# Antibody Fv designs against the Sog VWFC domain

The target was the VWFC domain of the dorsal-ventral patterning protein Sog from *Drosophila melanogaster*.

Target sequence: TECQFGKVLRELGSTWYADLGPPFGVMYCIKCECVAIPKKRRIVARVQCRNIKNECPPAKCDDPISLPGKCCKTCP

Starting Fv, numbered sequentially along each chain: VH: QVQLQESGPGLVKPSQTLSLTCSFSGFSASDSRFLVGWIRQPSGKGLEWLAHIYYNDDTNYNPSLKSRLTISKDTSKNQVSLKITSVTAADTAVYFCARGHGPLYFFSSWGQGTLVTVSS VL: DIQMTQSTSSLSASVGDRVTITCRASQSVSNNLNWYQQKPGKAVKLLIYWADNLQSGVPSRFSGSGSGTDYTLTISSLQQEDFATYFCQQGYSLPLTFGQGTKLEIK

Backbone model:
């Protein structure tokens, strides 16, 4: 049992950032997970996605920056 | 370029089955992020999501209409179809198909819509 | 089911005004909140997806913000072509649901 997202197979419990292809690209604030859902007598694998922007730690500096490939701003 | 176009019967009598077809281009029904949904809008009213279908034919239906709805797709023809059984005047609406993106559930491209009137 | 409420059904403003349209969900939608524009005789157009992502080809005067249950669409300087009805939509849980719409009229 595994999930598929785009052209990639994803194992149960794995996480990744949503890659929607052009023009959207990789949405680094959208984290997806392959989860097991009980359904009657079996386990079904499904992709669930959430926005993680509100999970970012507060920056500890005056001028936090956005780095490529990162949802949360960081301090230089 | 992504395009979607609805086709339907225009006029349907009560108790009959309404059949709609969405023809699309510019994206692949074989991509596991594929999702096409149907949304309707009665005249002067809001939008109501009806159903959607994934690349692997998994489906979700609005529970308020679930027993009357069937969504299916023909990947070789780039078409998604919706059937609504036992129609009444309450089913009179403009019907849209729209492209979604897996479980992210936003609709990035919409067809122009097709009016279906249910009248005796 | 998550109810989406747009408290203002109709809004009048002048070209050049800053306009804010609000949308409230009956429970948190965790930023899975999308904004659409509908003009008479035209296809529905996505403006903003997942609260604050601007769709390709949408003018930069449009922006989205909010979290939890409260979301806004802002037009920073209203243009003549922005006359339309604006809908919010949550994608957090099924069934997917839309707000009732806010009709924006140009004075």
């Amino acid at each position: 049992t595994e999930c598929q997202f785009g052209k990639v197979l994803r194992e149960l419990g794995s996480t990744w950032y949503a890659d929607l292809g052009p023009p959207f690209g990789v949405m680094y604030c959208i984290k997806c997970e392959c989860v097991a859902i009980p359904k009657k007598r079996r386990i079904v694998a499904r992709v669930q996605c959430r926005n993680i922007k509100n999970e970012c730690p507060p920056a500890k500096c005056d001028d936090p920056i956005s780095l490529p490939g990162k949802c949360c701003k960081t301090c230089p | 370029q992504v395009q979607l176009q609805e086709s339907g019967p225009g006029l349907v009598k009560p108790s009959q089955t309404l059949s709609l077809t969405c023809s699309f281009s510019g994206f692949s029904a074989s991509d596991s992020r594929f999702l096409v949904g149907w949304i309707r809008q009665p005249s002067g009213k809001g939008l109501e999501w009806l159903a959607h279908i994934y690349y692997n034919d998994d489906t979700n239906y609005n529970p308020s209409l679930k027993s009357r709805l069937t969504i299916s797709k023909d990947t070789s023809k780039n078409q998604v179809s919706l059937k609504i059984t036992s129609v009444t005047a309450a089913d009179t609406a403009v019907y849209f198909c729209a492209r979604g993106h897996g479980p992210l559930y936003f609709f990035s491209s919409w067809g122009q819509g097709t009016l279906v009137t249910v009248s005796s | 089911d998550i109810q989406m409420t747009q408290s203002t059904s109709s809004l009048s403003a002048s070209v050049g005004d800053r306009v804010t349209i609000t949308c409230r969900a009956s429970q948190s939608v965790s930023n899975n909140l999308n904004w659409y524009q509908q003009k008479p005789g035209k296809a529905v157009k996505l403006l903003i997806y997942w609260a604050d992502n601007l769709q390709s080809g949408v003018p930069s005067r449009f922006s989205g913000s909010g979290s939890g249950t409260d979301y806004t669409l802002t037009i920073s300087s209203l243009q003549q072509e922005d006359f339309a009805t604006y809908f919010c939509q949550q994608g957090y849980s099924l069934p997917l649901t839309f707000g009732q719409g806010t009709k924006l009229e140009i004075k």

Every structure and binding outcome described here was predicted by computation, not measured.

## Heavy-chain F106Y

The heavy-chain replacement F106Y, in CDR-H3, was predicted to destabilize the complex greatly, and the starting design remained the reference. Phe106 had rested against target Leu20 and Phe24, whereas the tyrosine design could not be placed reliably. This hydrophobic patch may have had no room or partner for an added hydroxyl.

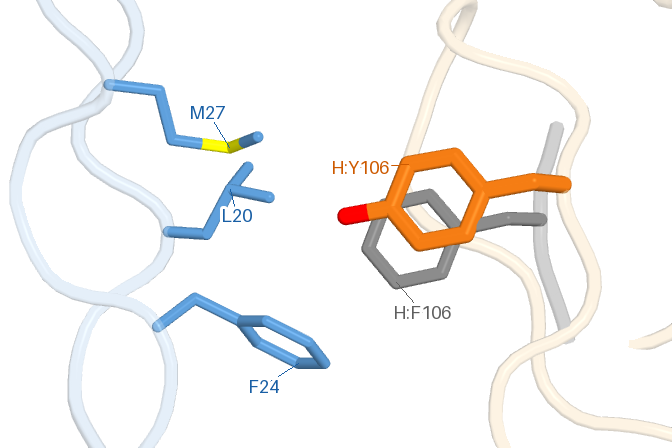
Heavy-chain F106Y beside target Leu20, Phe24 and Met27, with the old side chain gray, the new one orange and target residues blue. In every panel, a dashed line is a polar contact in that particular model; the text goes by what most predictions agree on, which may be fewer bonds.

## Heavy-chain N56D

Computed binding went up with heavy-chain N56D, in CDR-H2, and this design became the reference. Asn56 had made no consistent contact, but Asp56 formed a salt bridge with target Arg46, against which heavy-chain Asp58 now also packed. Adding negative charge beside this basic strand, with almost no change in size, probably explained the gain.

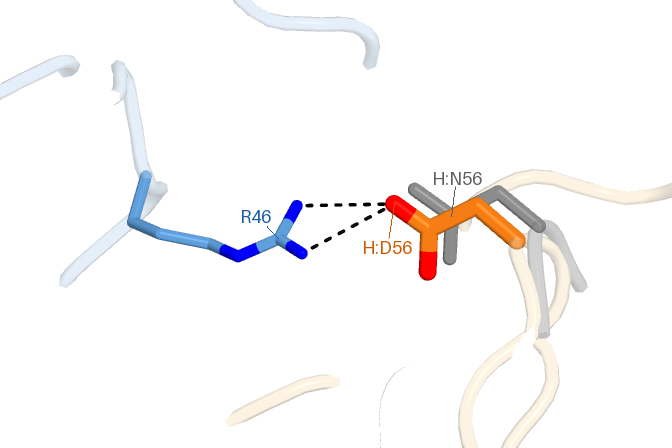
Heavy-chain N56D with target Arg46.

## Heavy-chain R33N

With heavy-chain R33N, in CDR-H1, computed binding went down sharply, and the reference stood. Arg33 had lain against target Phe5, Gly6 and Leu20 and hydrogen-bonded to the Asp19 backbone. No dependable binding geometry emerged for asparagine, which was perhaps too short and polar to replace arginine's hydrocarbon stretch.

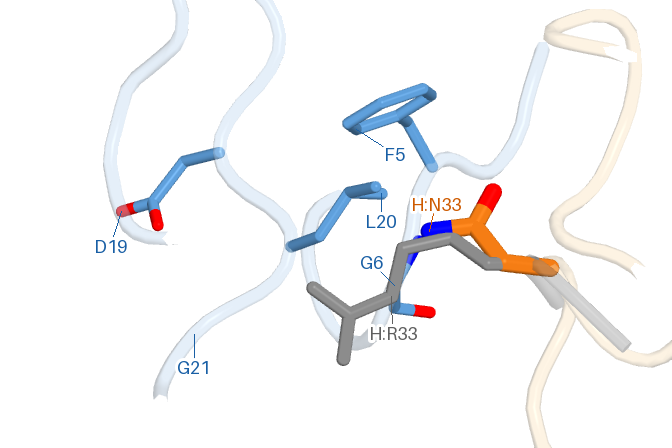
Heavy-chain R33N near target Phe5, Gly6, Asp19 and Leu20.

## Heavy-chain L104W and light-chain D52Y

Together, heavy-chain L104W and light-chain D52Y were predicted to destabilize the complex and were dropped. In CDR-H3, Leu104 had contacted target Leu20, Met27 and Cys49. Tryptophan reached additional target residues, including Phe5, Ala18 and Cys32, but the Fv shifted and heavy-chain Ser32 lost its contacts. In CDR-L2, Tyr52 traded a salt bridge with target Lys53 for packing against Asn51. Either the bulk or the lost charge could have been responsible.

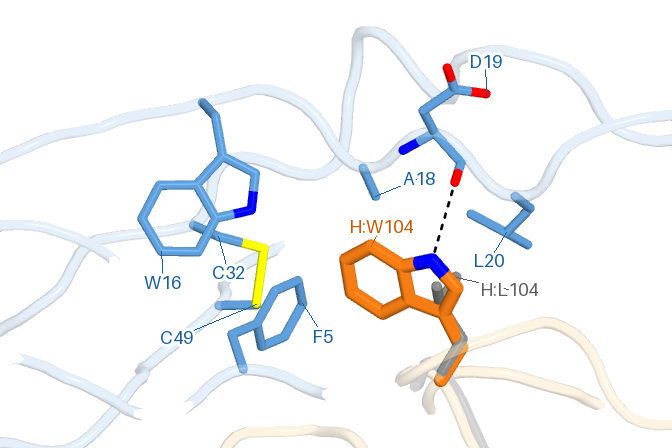
Heavy-chain L104W among target Phe5, Ala18, Leu20, Cys32 and Cys49, with the old binder overlaid on the new pose.

## Heavy-chain S32N and light-chain Y49F

Pairing heavy-chain S32N with light-chain Y49F sent computed binding down, so neither was kept. Asn32 moved one of serine's hydrogen bonds from the backbone of target Phe5 to that of Gln4. Framework Phe49 preserved tyrosine's contacts with target Phe24 and Met27. Elsewhere, hydrogen bonds to target Lys39 appeared while some packing against Leu20, Phe24 and Met27 disappeared, possibly an unfavorable exchange.

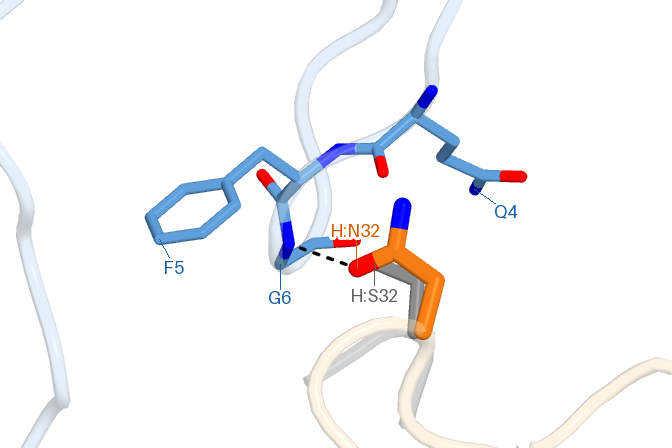
Heavy-chain S32N beside target Gln4, Phe5 and Gly6.

## Heavy-chain F106G with light-chain S30N and W50Q

Computed binding held about level with heavy-chain F106G plus light-chain S30N and W50Q, leaving the reference unchanged. Gly106 gave up the packing against target Leu20 and Phe24. On the light chain, Gln50 still touched target Met27 and Ile30 and hydrogen-bonded to Asn51, while Asn30 bonded to target Asn54 and the Asn51 backbone. These polar contacts may have offset the loss of the aromatic rings.

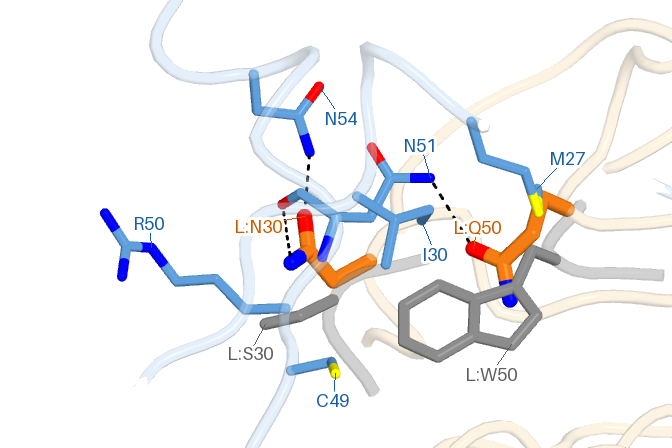
Light-chain W50Q and S30N with target Met27, Ile30, Asn51 and Asn54.

## Heavy-chain R33L and Y54E

Heavy-chain R33L and Y54E were jointly predicted to stabilize the complex slightly, and both were carried forward. Leu33 lost arginine's hydrogen bond but retained the packing against target Phe5, Gly6 and Leu20, suggesting that nonpolar contact was what mattered here. Neither Tyr54 nor Glu54 touched the target consistently, although the acid may have suited nearby target Arg46.

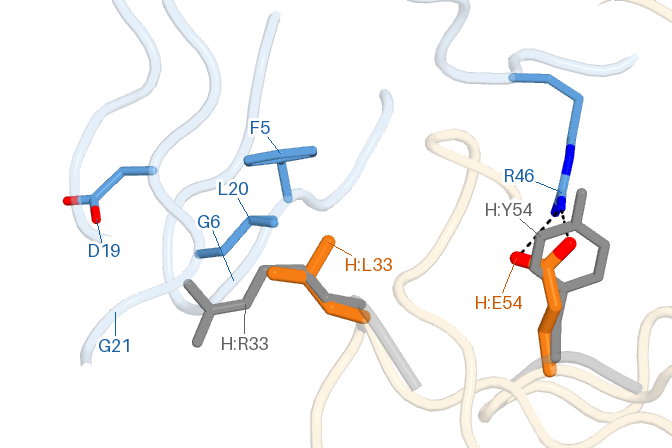
Heavy-chain R33L and Y54E with target Phe5, Gly6, Leu20 and Arg46.

## Heavy-chain L33G and H101P with light-chain N31S

The design combining heavy-chain L33G and H101P with light-chain N31S lowered computed binding and was set aside. Gly33 exchanged leucine's packing for a backbone hydrogen bond with target Pro22. Pro101 still met target Leu20 and Phe24, but light-chain Ser31 lost touch with target Asn51. The Fv moved, perhaps for want of the leucine, and heavy-chain Asp56 lost its salt bridge to target Arg46.

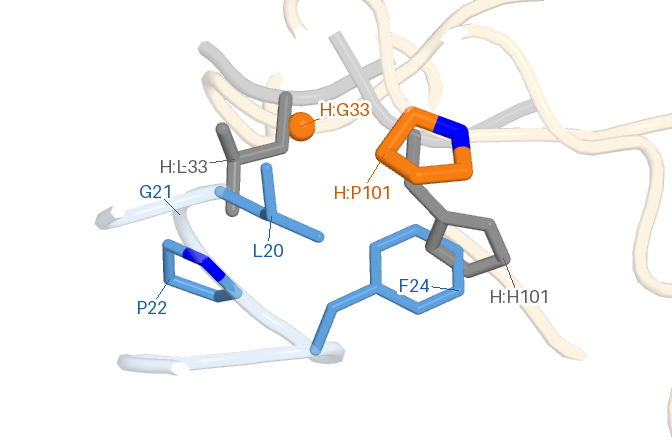
Heavy-chain L33G and H101P near target Leu20, Pro22 and Phe24, with the old binder overlaid on the new pose.

## Heavy-chain D58E and H101L with light-chain N31Y

Computed binding went up slightly with heavy-chain D58E and H101L plus light-chain N31Y, giving a new reference. In CDR-L1, Tyr31 extended beyond target Asn51 to Lys53 and Asn54, hydrogen-bonding to the latter. Heavy-chain Leu101 kept histidine's contacts with target Leu20 and Phe24 through a more hydrophobic side chain. Heavy-chain Glu58 retained the salt bridge to target Lys39 but not that to Arg46. No single replacement could be credited.

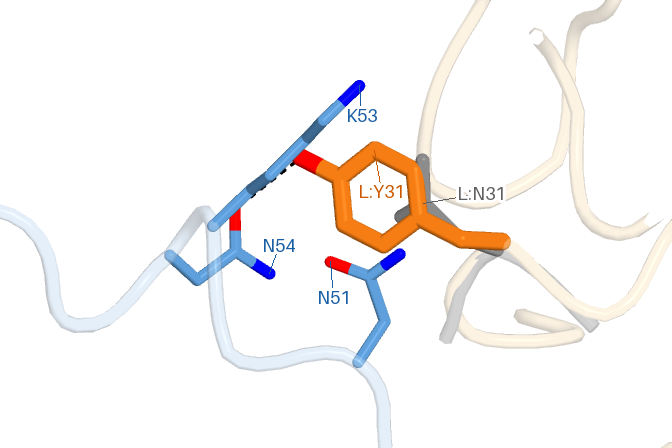
Light-chain N31Y beside target Asn51, Lys53 and Asn54.

## Heavy-chain E58D

The heavy-chain reversion E58D left computed binding about the same, and Glu58 stayed. Aspartate recovered the salt bridge to target Arg46, while light-chain Tyr31 lost contact with target Asn54. The preceding gain therefore probably came from heavy-chain Leu101, light-chain Tyr31 or both.

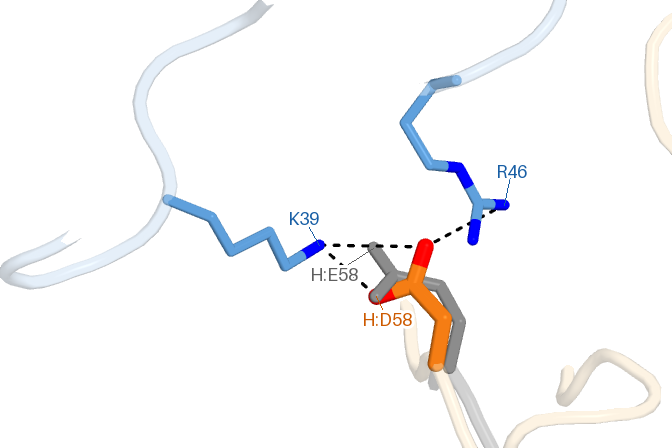
Heavy-chain E58D with target Lys39 and Arg46.

## Light-chain Y31S and Q55W

Light-chain Y31S with Q55W was predicted to destabilize the complex, so the reference was retained. Trp55 lay against target Pro23 and Phe24, where glutamine had only grazed Phe24. Ser31, however, reached only target Asn51, and some heavy-chain packing against target Phe5 and Leu20 vanished. These losses may have outweighed the new tryptophan contacts.

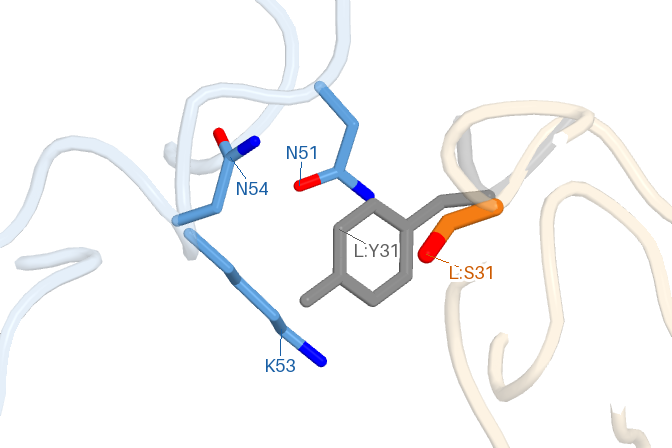
Light-chain Y31S near target Asn51, Lys53 and Asn54.

## Heavy-chain S32Y and light-chain S56V

When heavy-chain S32Y accompanied light-chain S56V, computed binding went down, and both were discarded. Tyr32 contacted target Gln4, Gly6 and Lys7 but lacked serine's hydrogen bond to the Gly6 backbone, and heavy-chain Leu33 parted from target Leu20. Light-chain Val56 touched target Pro23 as serine had. The bulky tyrosine may have disturbed its neighbors, though it was not tested alone.

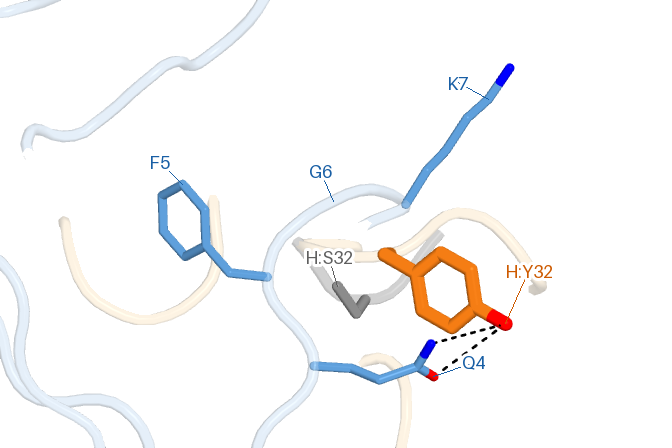
Heavy-chain S32Y with target Gln4, Phe5, Gly6 and Lys7.

## Light-chain S30N

On its own, light-chain S30N was predicted to stabilize the complex slightly and joined the reference. Ser30 had skimmed target Asn51, and the longer asparagine also brushed Arg50 and Asn54. Such faint contacts did not clearly explain the gain.

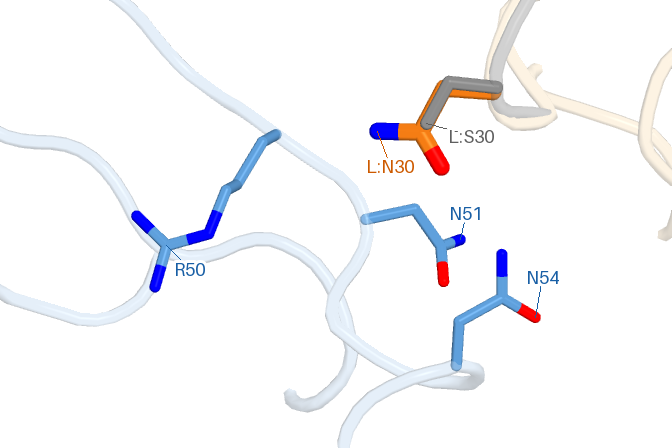
Light-chain S30N beside target Arg50, Asn51 and Asn54.

## Heavy-chain E58D in the light-chain Asn30 background

Repeating heavy-chain E58D made little difference to computed binding, and glutamate again remained. Asp58 gained a salt bridge to target Arg46 as heavy-chain Glu54 lost one it had by then formed, suggesting that these acids could substitute for each other.

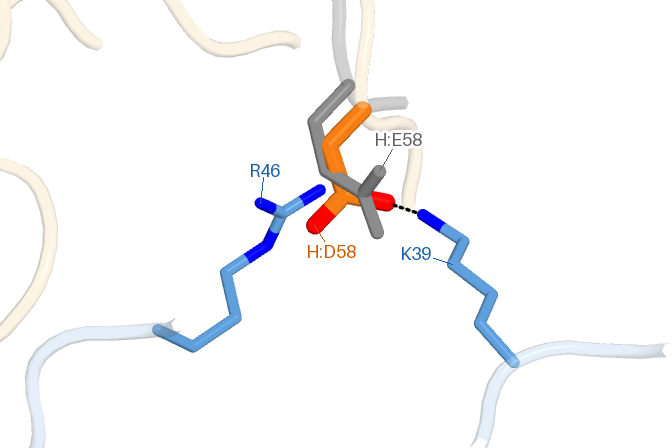
Heavy-chain E58D near target Lys39 and Arg46.

## Heavy-chain S108D

Computed binding edged up with heavy-chain S108D, in CDR-H3, and the replacement was adopted. Both side chains touched target Phe24. Elsewhere, heavy-chain Tyr55 gained contact with target Gln4, and heavy-chain Phe106 drew away from target Leu20. The new charge had no evident partner, leaving the benefit unexplained.

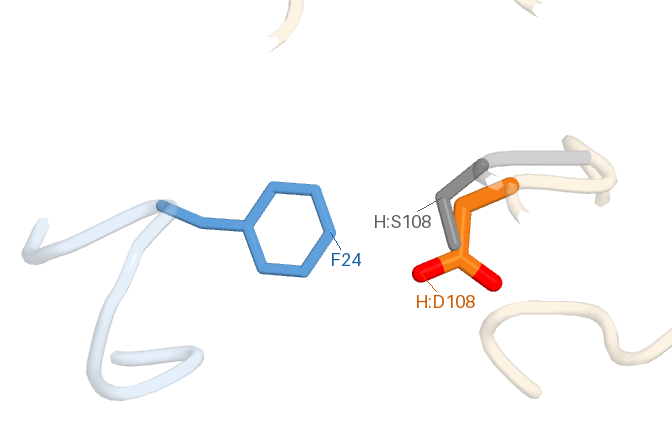
Heavy-chain S108D beside target Phe24.

## Light-chain Y31E

Light-chain Y31E was predicted to leave the complex about as stable as before and was not adopted. Glu31 kept contact with target Asn51 but lost Lys53 and Asn54. Light-chain Trp50 gained packing against target Met27 and Cys49, which may have compensated.

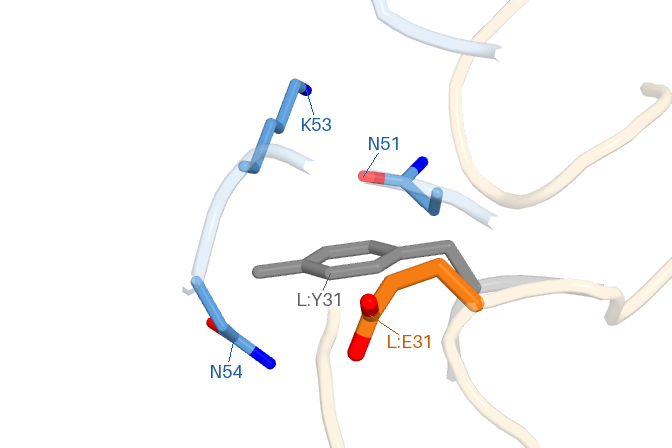
Light-chain Y31E with target Asn51, Lys53 and Asn54.

## The accumulated replacements

The best design carried heavy-chain R33L, Y54E, N56D, D58E, H101L and S108D with light-chain S30N and N31Y. Its computed binding was far above the starting design's, and its interface was predicted with moderate confidence.

Final Fv: VH: QVQLQESGPGLVKPSQTLSLTCSFSGFSASDSLFLVGWIRQPSGKGLEWLAHIEYDDETNYNPSLKSRLTISKDTSKNQVSLKITSVTAADTAVYFCARGLGPLYFFDSWGQGTLVTVSS VL: DIQMTQSTSSLSASVGDRVTITCRASQSVNYNLNWYQQKPGKAVKLLIYWADNLQSGVPSRFSGSGSGTDYTLTISSLQQEDFATYFCQQGYSLPLTFGQGTKLEIK

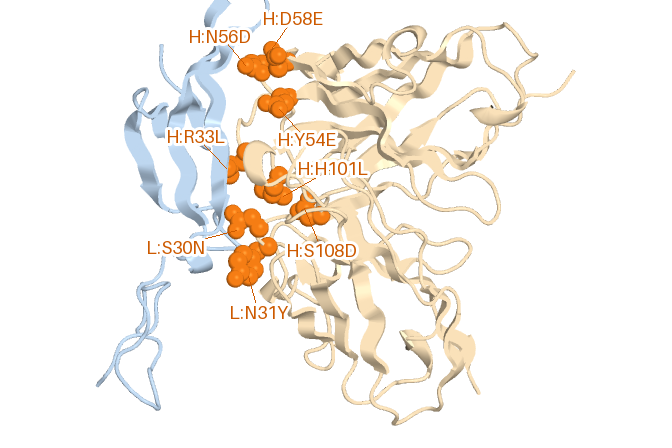
The final complex, with the target pale blue, the binder pale orange and side chains that differ from the start as orange spheres.

## What the predictions favored

The predictions favored a hydrophobic center. Heavy-chain Leu33, Leu101, Pro103, Leu104 and Phe106 covered target Phe5, Leu20, Phe24, Val47 and Cys49, and light-chain Tyr49 and Trp50 extended that cover to target Met27 and Ile30.

Around it, they favored complementary charge. Heavy-chain acids at 54, 56 and 58 faced target Lys39, Arg42 and Arg46, with Asp56 the best supported and either acid serving at 58. Light-chain Asp52 paired with target Lys53. Beside target Asn51 and Asn54, the light chain was suited by asparagine at 30 and tyrosine or glutamate at 31.

The clearest replacements to avoid were heavy-chain F106Y and R33N, both of which put polar groups at hydrophobic contacts. Computed binding also fell in designs that enlarged heavy-chain Ser32 or Leu104, reduced heavy-chain Leu33 to glycine, or put serine at light-chain 31, although each of those was tested only alongside other replacements.